Biochemist: The target is a SnoaL-like domain protein from Rhodococcus, and its site is a face of beta strands with adjoining loops and helices. We start from a 78-residue minibinder.

Target sequence: MSAEQNIEITKKGYAAFSAGDAEAAMEALADDIEWIIPGDSAVSGSYHGKAEVGGLWMKMAEKALATSPQHFLGDDERVVVLTHVTAGGEGWDSADVMTFRDGKVVKIQTAGDTAKFEKVFGSR

Starting binder: DEDDFDFRFEEDDDDDSFRVAFEDDDDVEYYELPLDDDGDPEIARWLKRLLKNVDRNQWSDAKTVVRALEEAFEERRR

Backbone model:
Amino acid sequence: MSAEQNIEITKKGYAAFSAGDAEAAMEALADDIEWIIPGDSAVSGSYHGKAEVGGLWMKMAEKALATSPQHFLGDDERVVVLTHVTAGGEGWDSADVMTFRDGKVVKIQTAGDTAKFEKVFGSR
Amino acid sequence: DEDDFDFRFEEDDDDDSFRVAFEDDDDVEYYELPLDDDGDPEIARWLKRLLKNVDRNQWSDAKTVVRALEEAFEERRR
């Protein structure tokens, strides 16, 4: 898949997530998706498969997490999303690095403010 | 025990690019990102804000972001 195709898929996923359409947001993810959230917060760790990602999204919804993606950049293997995140009355900048295989996301590596993750979601 | 990791932004006002350097005791890894044309000064500012808030346990995550951006910009130039 081309960089532009991967970016379009990513944009659709973020738009669906923001609209609260979990089914549509899941369409971009491979069945073997791995999502890694850094730090020692209650949401930090590795999420394997769509069911566990859904559980993560429920935790995010409990704190009204909203994302405002500002930049999408990529190539034929990865897309980087630079986004502003708000949750639990806090705001921070974050990045998601998405690895693609055959038009599906197989890995998401989040980087962001782990102190804010812990403040909003609590310690593990 | 924790490693003594550091990163910094290296900019030249006369240059159309900037570098992000990740410094380990024995090694320094450099990533060069354009500021104009295929790069965006706003992206450089975003990256600086992001990296200021990344702690040491996220350093490999931060490198992953910077490397992916570098590759994306190289793709645009090709």

How do they meet?

Structural biologist: Two binder helices lie across target Leu73, Val80, Leu82, Ala95 and Val97, a nonpolar patch bordered by His71, Asp75, Arg78 and Asp93. Every structure and outcome here comes from computation, with no experimental measurement. Each variant adds swaps to the template, the best binder so far.

Biochemist: What happens with N53R and E71Q?

Structural biologist: They are predicted to destabilize the complex strongly. Binder Asn53, in the first helix, rests against target Asp113, while binder Glu71, in the second, forms a salt bridge with target Arg78. Glutamine cannot keep that charge pairing, but the variant has no reliable docked position, so neither swap can be singled out.

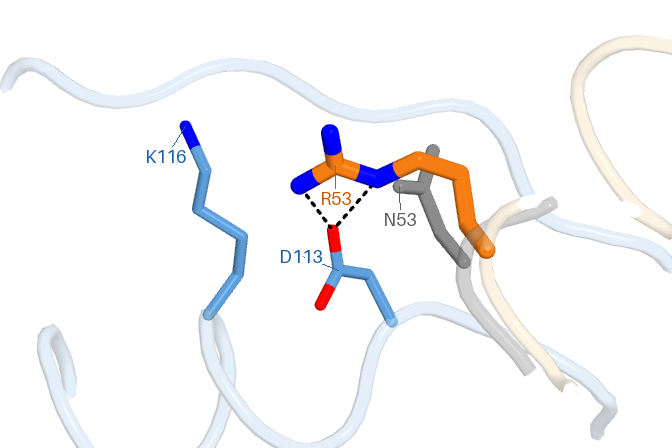
Binder swap N53R is shown near target Asp113 and Lys116, with the old side chain gray, the new one orange and target residues blue. Only one of the repeated predictions is pictured each time, with dashes for its possible hydrogen bonds; the text follows the consensus of the predictions, so the two can differ.

Biochemist: And T64A with E71N, both in the second helix?

Structural biologist: Predicted stability is about unchanged, so the template stays. Binder Thr64 lies against target Val97, which alanine only grazes. Binder Asn71 gives up the bridge to target Arg78 but also removes a negative charge near target Asp75, and those effects may offset each other.

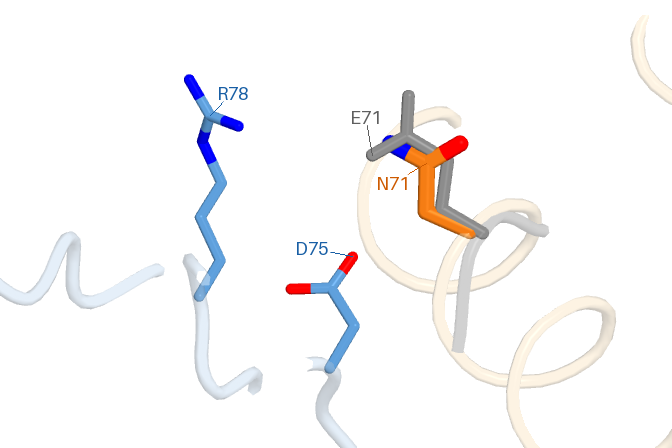
Binder swap E71N is shown with target Asp75 and Arg78.

Biochemist: What about L50V and D61F?

Structural biologist: This pair is predicted to destabilize the complex. Binder Leu50 meets target Ser94, and binder Asp61 hydrogen-bonds to target Gln109. Valine has less reach and phenylalanine cannot make that bond, though the variant's placement is too uncertain to show what matters.

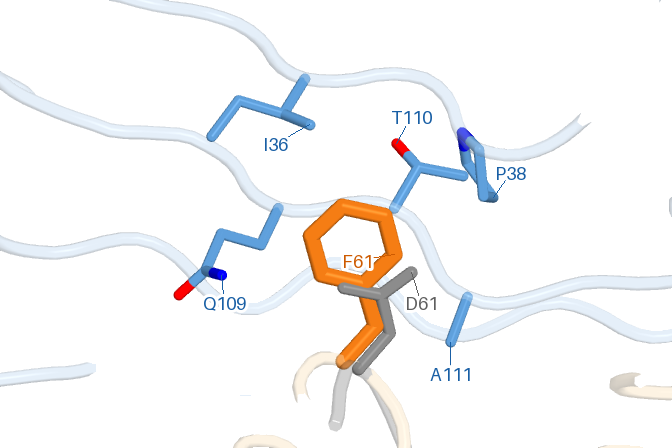
Binder swap D61F appears beside target Pro38, Gln109 and Ala111.

Biochemist: How do Q58D and E71W fare?

Structural biologist: Strong destabilization is predicted. Gln58, in the binder loop between the helices, touches target Pro38 and Thr114 and hydrogen-bonds to the backbone of target Gly112. Aspartate is shorter and cannot donate a hydrogen bond, while tryptophan adds bulk at a charged edge. Either could contribute, as no dependable arrangement emerges.

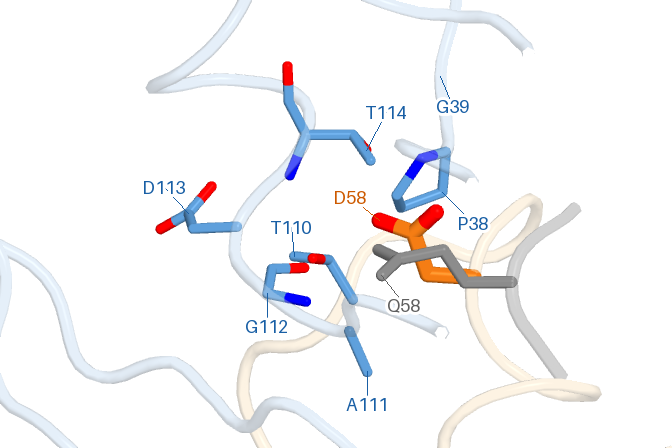
Binder swap Q58D, overlaid on the template's pose, is shown near target Pro38, Gly112 and Thr114.

Biochemist: And W46L with A68M?

Structural biologist: These are expected to destabilize the complex greatly. Binder Trp46, in the first helix, spreads across target Gln70, Leu82, Thr83, His84 and Asp93. Binder Ala68, in the second, just brushes target Arg78, Val80 and Val97. Leucine covers less surface and methionine may crowd the strands, but the docking is unresolved.

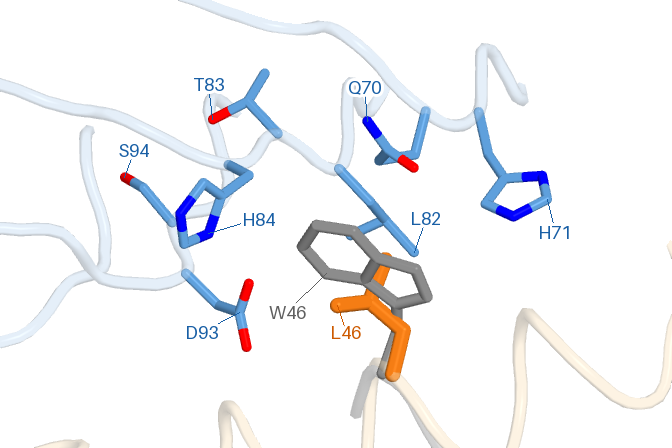
Binder swap W46L is shown with target Gln70, Leu82, His84 and Asp93.

Biochemist: What do N57S and A72V do?

Structural biologist: The prediction is a much less stable complex. Binder loop residue Asn57 has no lasting target contact, whereas binder Ala72 sits against target Leu73 and Gly74. A branched valine may fit poorly so near the target backbone, although there is no trustworthy pose to confirm it.

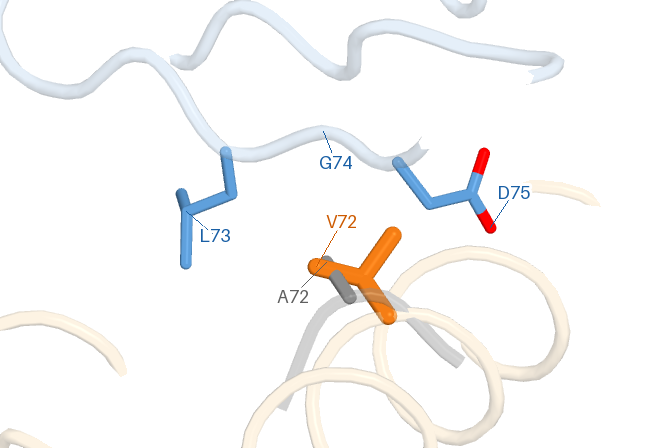
Binder swap A72V appears beside target Leu73, Gly74 and Asp75.

Biochemist: What about W46V and R76S?

Structural biologist: They are predicted to destabilize the complex severely. Valine replaces the broad ring of binder Trp46, and serine shortens binder Arg76, which leans on target Leu73. Lost packing is a plausible cause, but the binder cannot be placed with confidence.

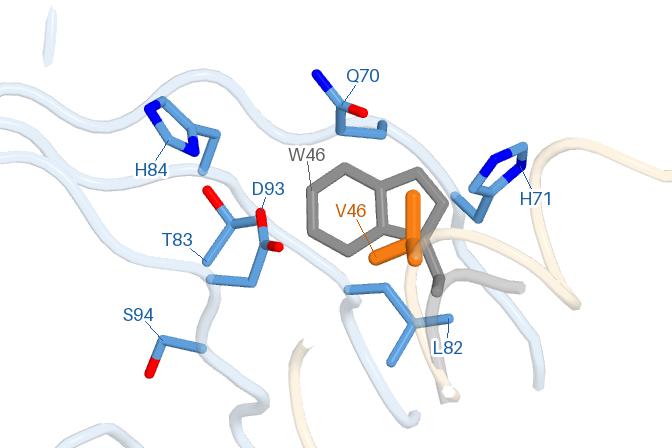
Binder swap W46V is shown with target His71, Leu82 and Asp93.

Biochemist: And Q58Y with A68F?

Structural biologist: A large destabilization is computed. Aromatic rings replace the binder glutamine that bonds to target Gly112 and the small alanine facing target Val80 and Val97. Either site may lack room, though the new contacts cannot be established.

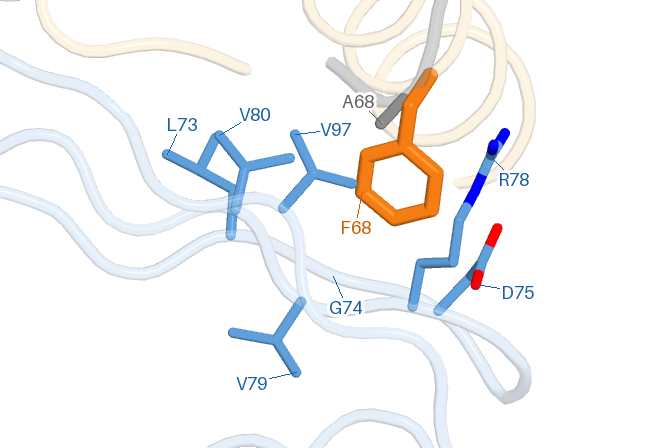
Binder swap A68F, overlaid on the template's pose, is shown near target Arg78, Val80 and Val97.

Biochemist: How about T64F and A72W?

Structural biologist: These are also predicted to destabilize the complex strongly. Both put large rings on the binder's second helix, where small residues meet target Val97, Leu73 and Gly74. They might hold the helix off the strands, but no clear binding mode emerges.

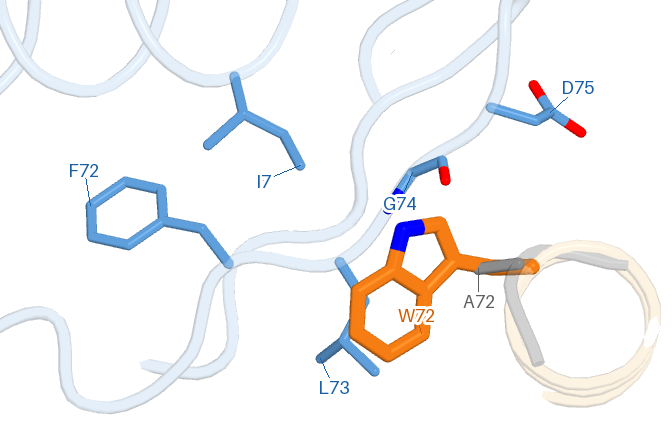
Binder swap A72W, overlaid on the template's pose, is shown near target Ile7, Leu73 and Gly74.

Biochemist: What happens with D61V and L69I?

Structural biologist: They are predicted to stabilize the complex, and this variant becomes the template. Binder Val61 gives up aspartate's hydrogen bond but rests against target Gln109 and now Ala111. Binder Ile69 keeps leucine's contacts with target Leu73 and Val80 and adds Leu82, which binder Ile43 also reaches. Broader nonpolar packing may outweigh the contacts lost by binder Asn53 and Phe73, although the two swaps cannot be separated.

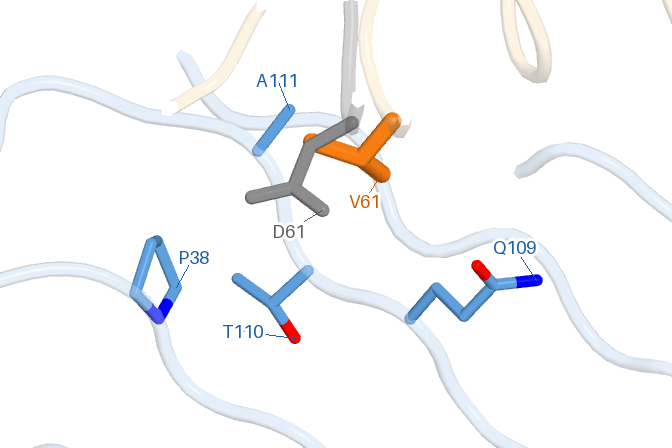
Binder swap D61V appears beside target Gln109 and Ala111.

Biochemist: And F18L, W46S and E75Y together?

Structural biologist: Stabilization is predicted, so all three enter the template. Binder Ser46 loses much of tryptophan's coverage but hydrogen-bonds to target His71 and still touches Leu82. Nearby, binder Arg49 gains a hydrogen bond to target Gln70. On the second helix, binder Tyr75 extends glutamate's contact with target Asp75 to Ala3 and Asp76, and a neutral ring plausibly suits that acidic loop better. Binder position 18, in a strand, makes no steady target contact either way.

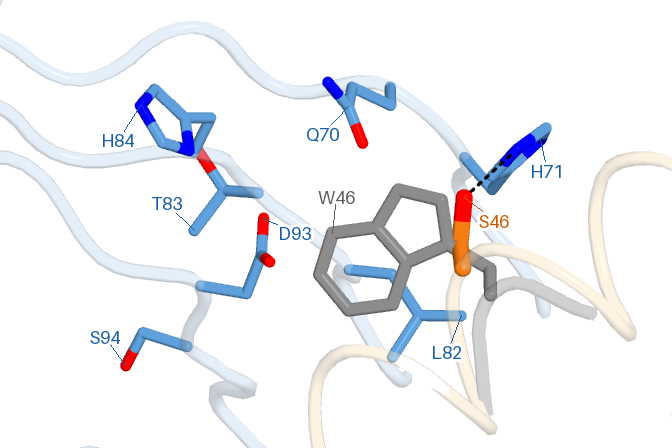
Binder swap W46S is shown with target Gln70, His71 and Leu82.

Biochemist: What about E42Q and I43T, in the first helix?

Structural biologist: The pair is predicted to destabilize the complex. Both new residues hydrogen-bond to target His71, binder Gln42 through a backbone bond. However, binder positions 43 and 69 both lose their packing against target Leu73. The added polar bonds may not repay the loss of isoleucine's nonpolar surface.

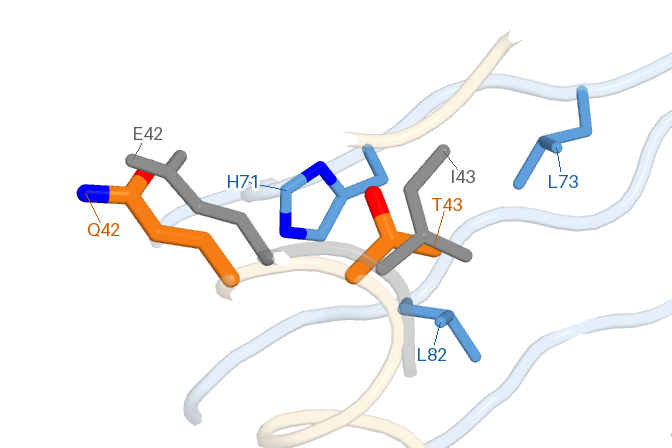
Binder swaps I43T and E42Q appear with target His71, Leu73 and Leu82.

Biochemist: How do R49K and A72I fare?

Structural biologist: The modelled complex is destabilized. Binder Lys49 keeps the salt bridge to target Asp93 but lacks arginine's bond to target Gln70. Binder Ile72 reaches beyond alanine's contacts to target Asp75, Arg78 and Val80, yet binder Ser46 and Gln58 lose their hydrogen bonds. Extra bulk may shift the binder at the expense of distant contacts.

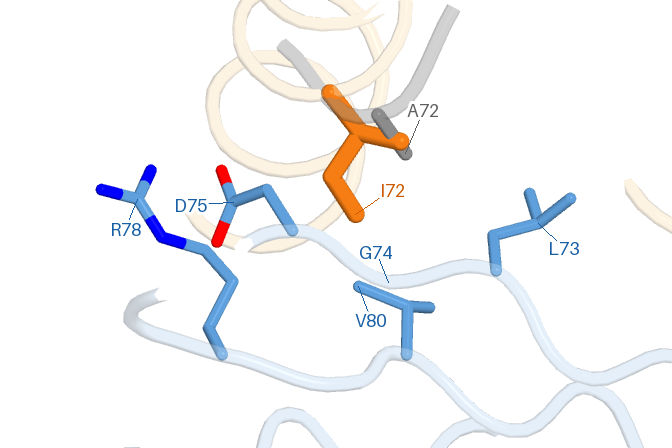
Binder swap A72I is shown with target Leu73, Gly74, Arg78 and Val80.

Biochemist: And L47D with Q58T?

Structural biologist: They are expected to destabilize the complex sharply. Binder Leu47 skims target Leu82, so aspartate would bring a charge beside the nonpolar patch. Binder Thr58 may be too short to reach target Gly112 as glutamine does. Without a reliable pose, both explanations are tentative.

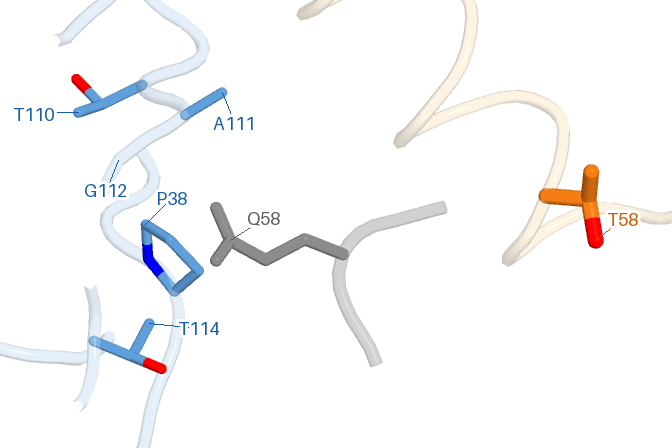
Binder swap Q58T, overlaid on the template's pose, is shown near target Pro38, Gly112 and Thr114.

Biochemist: What do E11L and V65I do?

Structural biologist: They are predicted to stabilize the complex, and both join the template. Binder Ile65, in the second helix, meets target Ala95 and Val97 as valine does, perhaps filling the space better. Binder Leu50 trades target Asp93 for Ala95, while binder Thr64 eases off target Val97. Binder position 11, in a strand, has no persistent target contact, but an indirect contribution remains possible.

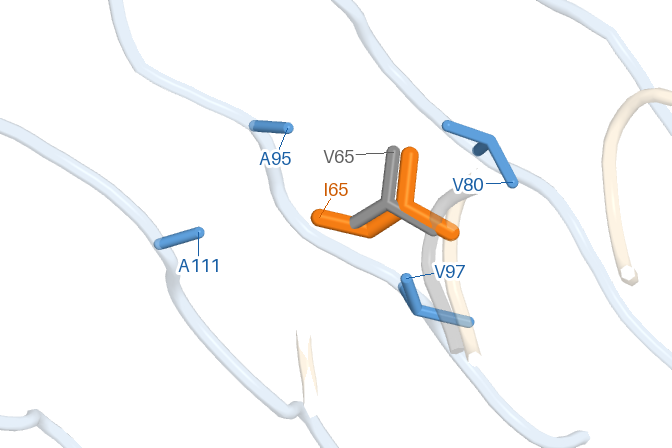
Binder swap V65I appears beside target Val80, Ala95 and Val97.

Biochemist: What about I43T with T64E?

Structural biologist: A large destabilization is predicted. Binder Thr43 keeps isoleucine's contacts with target His71 and Leu73 and adds a hydrogen bond to that histidine. Binder Glu64 turns a glancing contact with target Arg78 into a salt bridge. Binder Val61 loses target Ala111, but the contacts do not explain so large a drop.

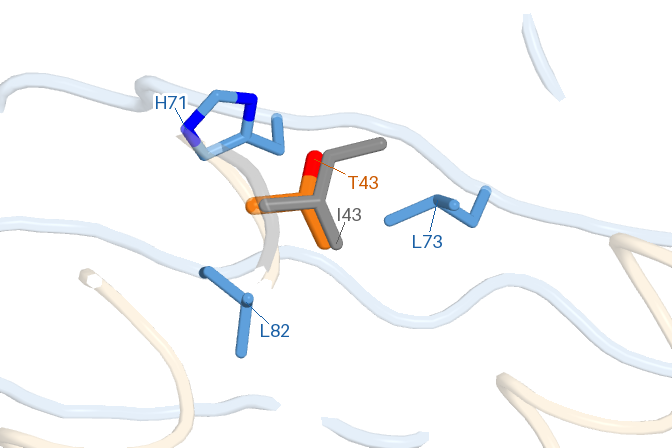
Binder swap I43T is shown with target His71, Leu73 and Leu82.

Biochemist: And I43T and T64E together with N53R?

Structural biologist: This variant is predicted to destabilize the complex relative to the template, though less than the pair alone. Binder Thr43 and Glu64 make the same new bonds, binder Val61 keeps target Ala111, and binder Ile69 gains target Leu82. Binder Arg53 thus seems to soften the loss, perhaps through its charge, although like asparagine it only grazes target Gly112 and Asp113.

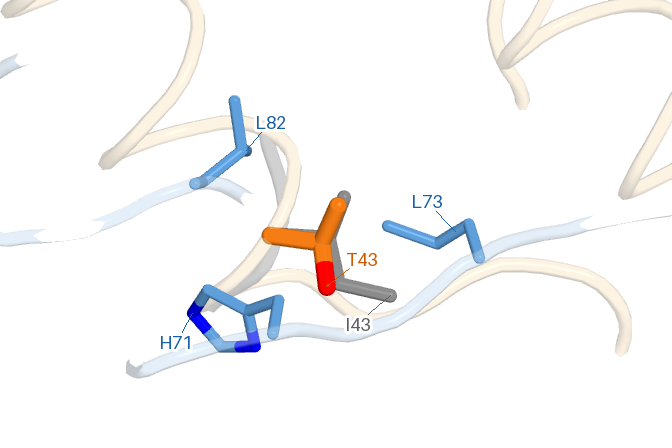
Binder swap I43T in this variant appears beside target His71, Leu73 and Leu82.

Biochemist: How about N53R with Y75R?

Structural biologist: Destabilization is the predicted result. Binder Arg53 now lies against target Asp113, and binder Arg75 forms a salt bridge with target Asp75. However, tyrosine's contacts with target Ala3 and Asp76 disappear, binder Glu71 loses its bridge to target Arg78, and binder Leu50 and Ile65 leave target Ala95. The new charge pair apparently does not compensate.

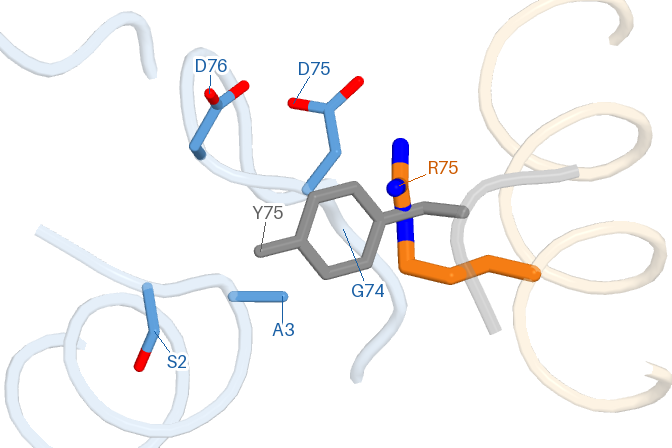
Binder swap Y75R is shown with target Ala3, Asp75 and Asp76.

Biochemist: Which design is best overall?

Structural biologist: The template carrying E11L, F18L, W46S, D61V, V65I, L69I and E75Y. It is predicted to form a far more stable complex than the starting binder, with a confidently modelled interface.

Final binder: DEDDFDFRFELDDDDDSLRVAFEDDDDVEYYELPLDDDGDPEIARSLKRLLKNVDRNQWSVAKTIVRAIEEAFEYRRR

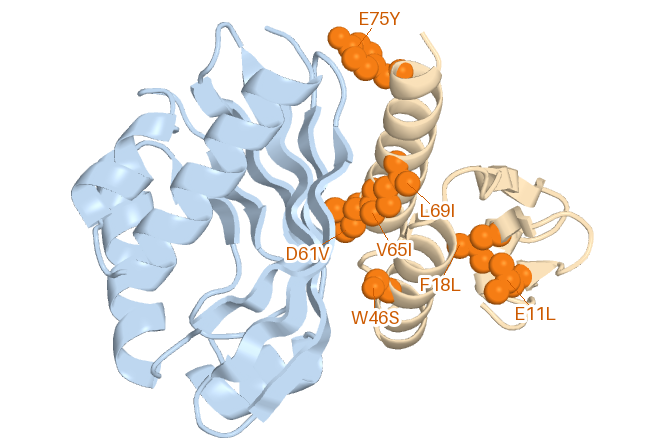
The whole final complex is shown with the target pale blue, the binder pale orange and side chains that differ from the start as orange spheres.

Biochemist: So what does this target want from a binder?

Structural biologist: The predictions favor medium-sized nonpolar side chains over the strands: binder Ile43 and Ile69 on target Leu73, binder Leu50 and Ile65 around target Ala95, and binder Val61 on target Ala111. Around them, they favor polar links from binder Ser46 to target His71, binder Arg49 to target Asp93, binder Asp55 to target Thr114 and binder Gln58 to target Gly112, with binder Tyr75 against the acidic loop.

The swaps come in groups, so lessons about single positions are inferences. Still, the predictions disfavor variants that enlarge binder Ala68 or Ala72, replace Gln58, or make Ile43 or Leu47 polar. An added hydrogen bond or salt bridge does not by itself promise greater predicted stability.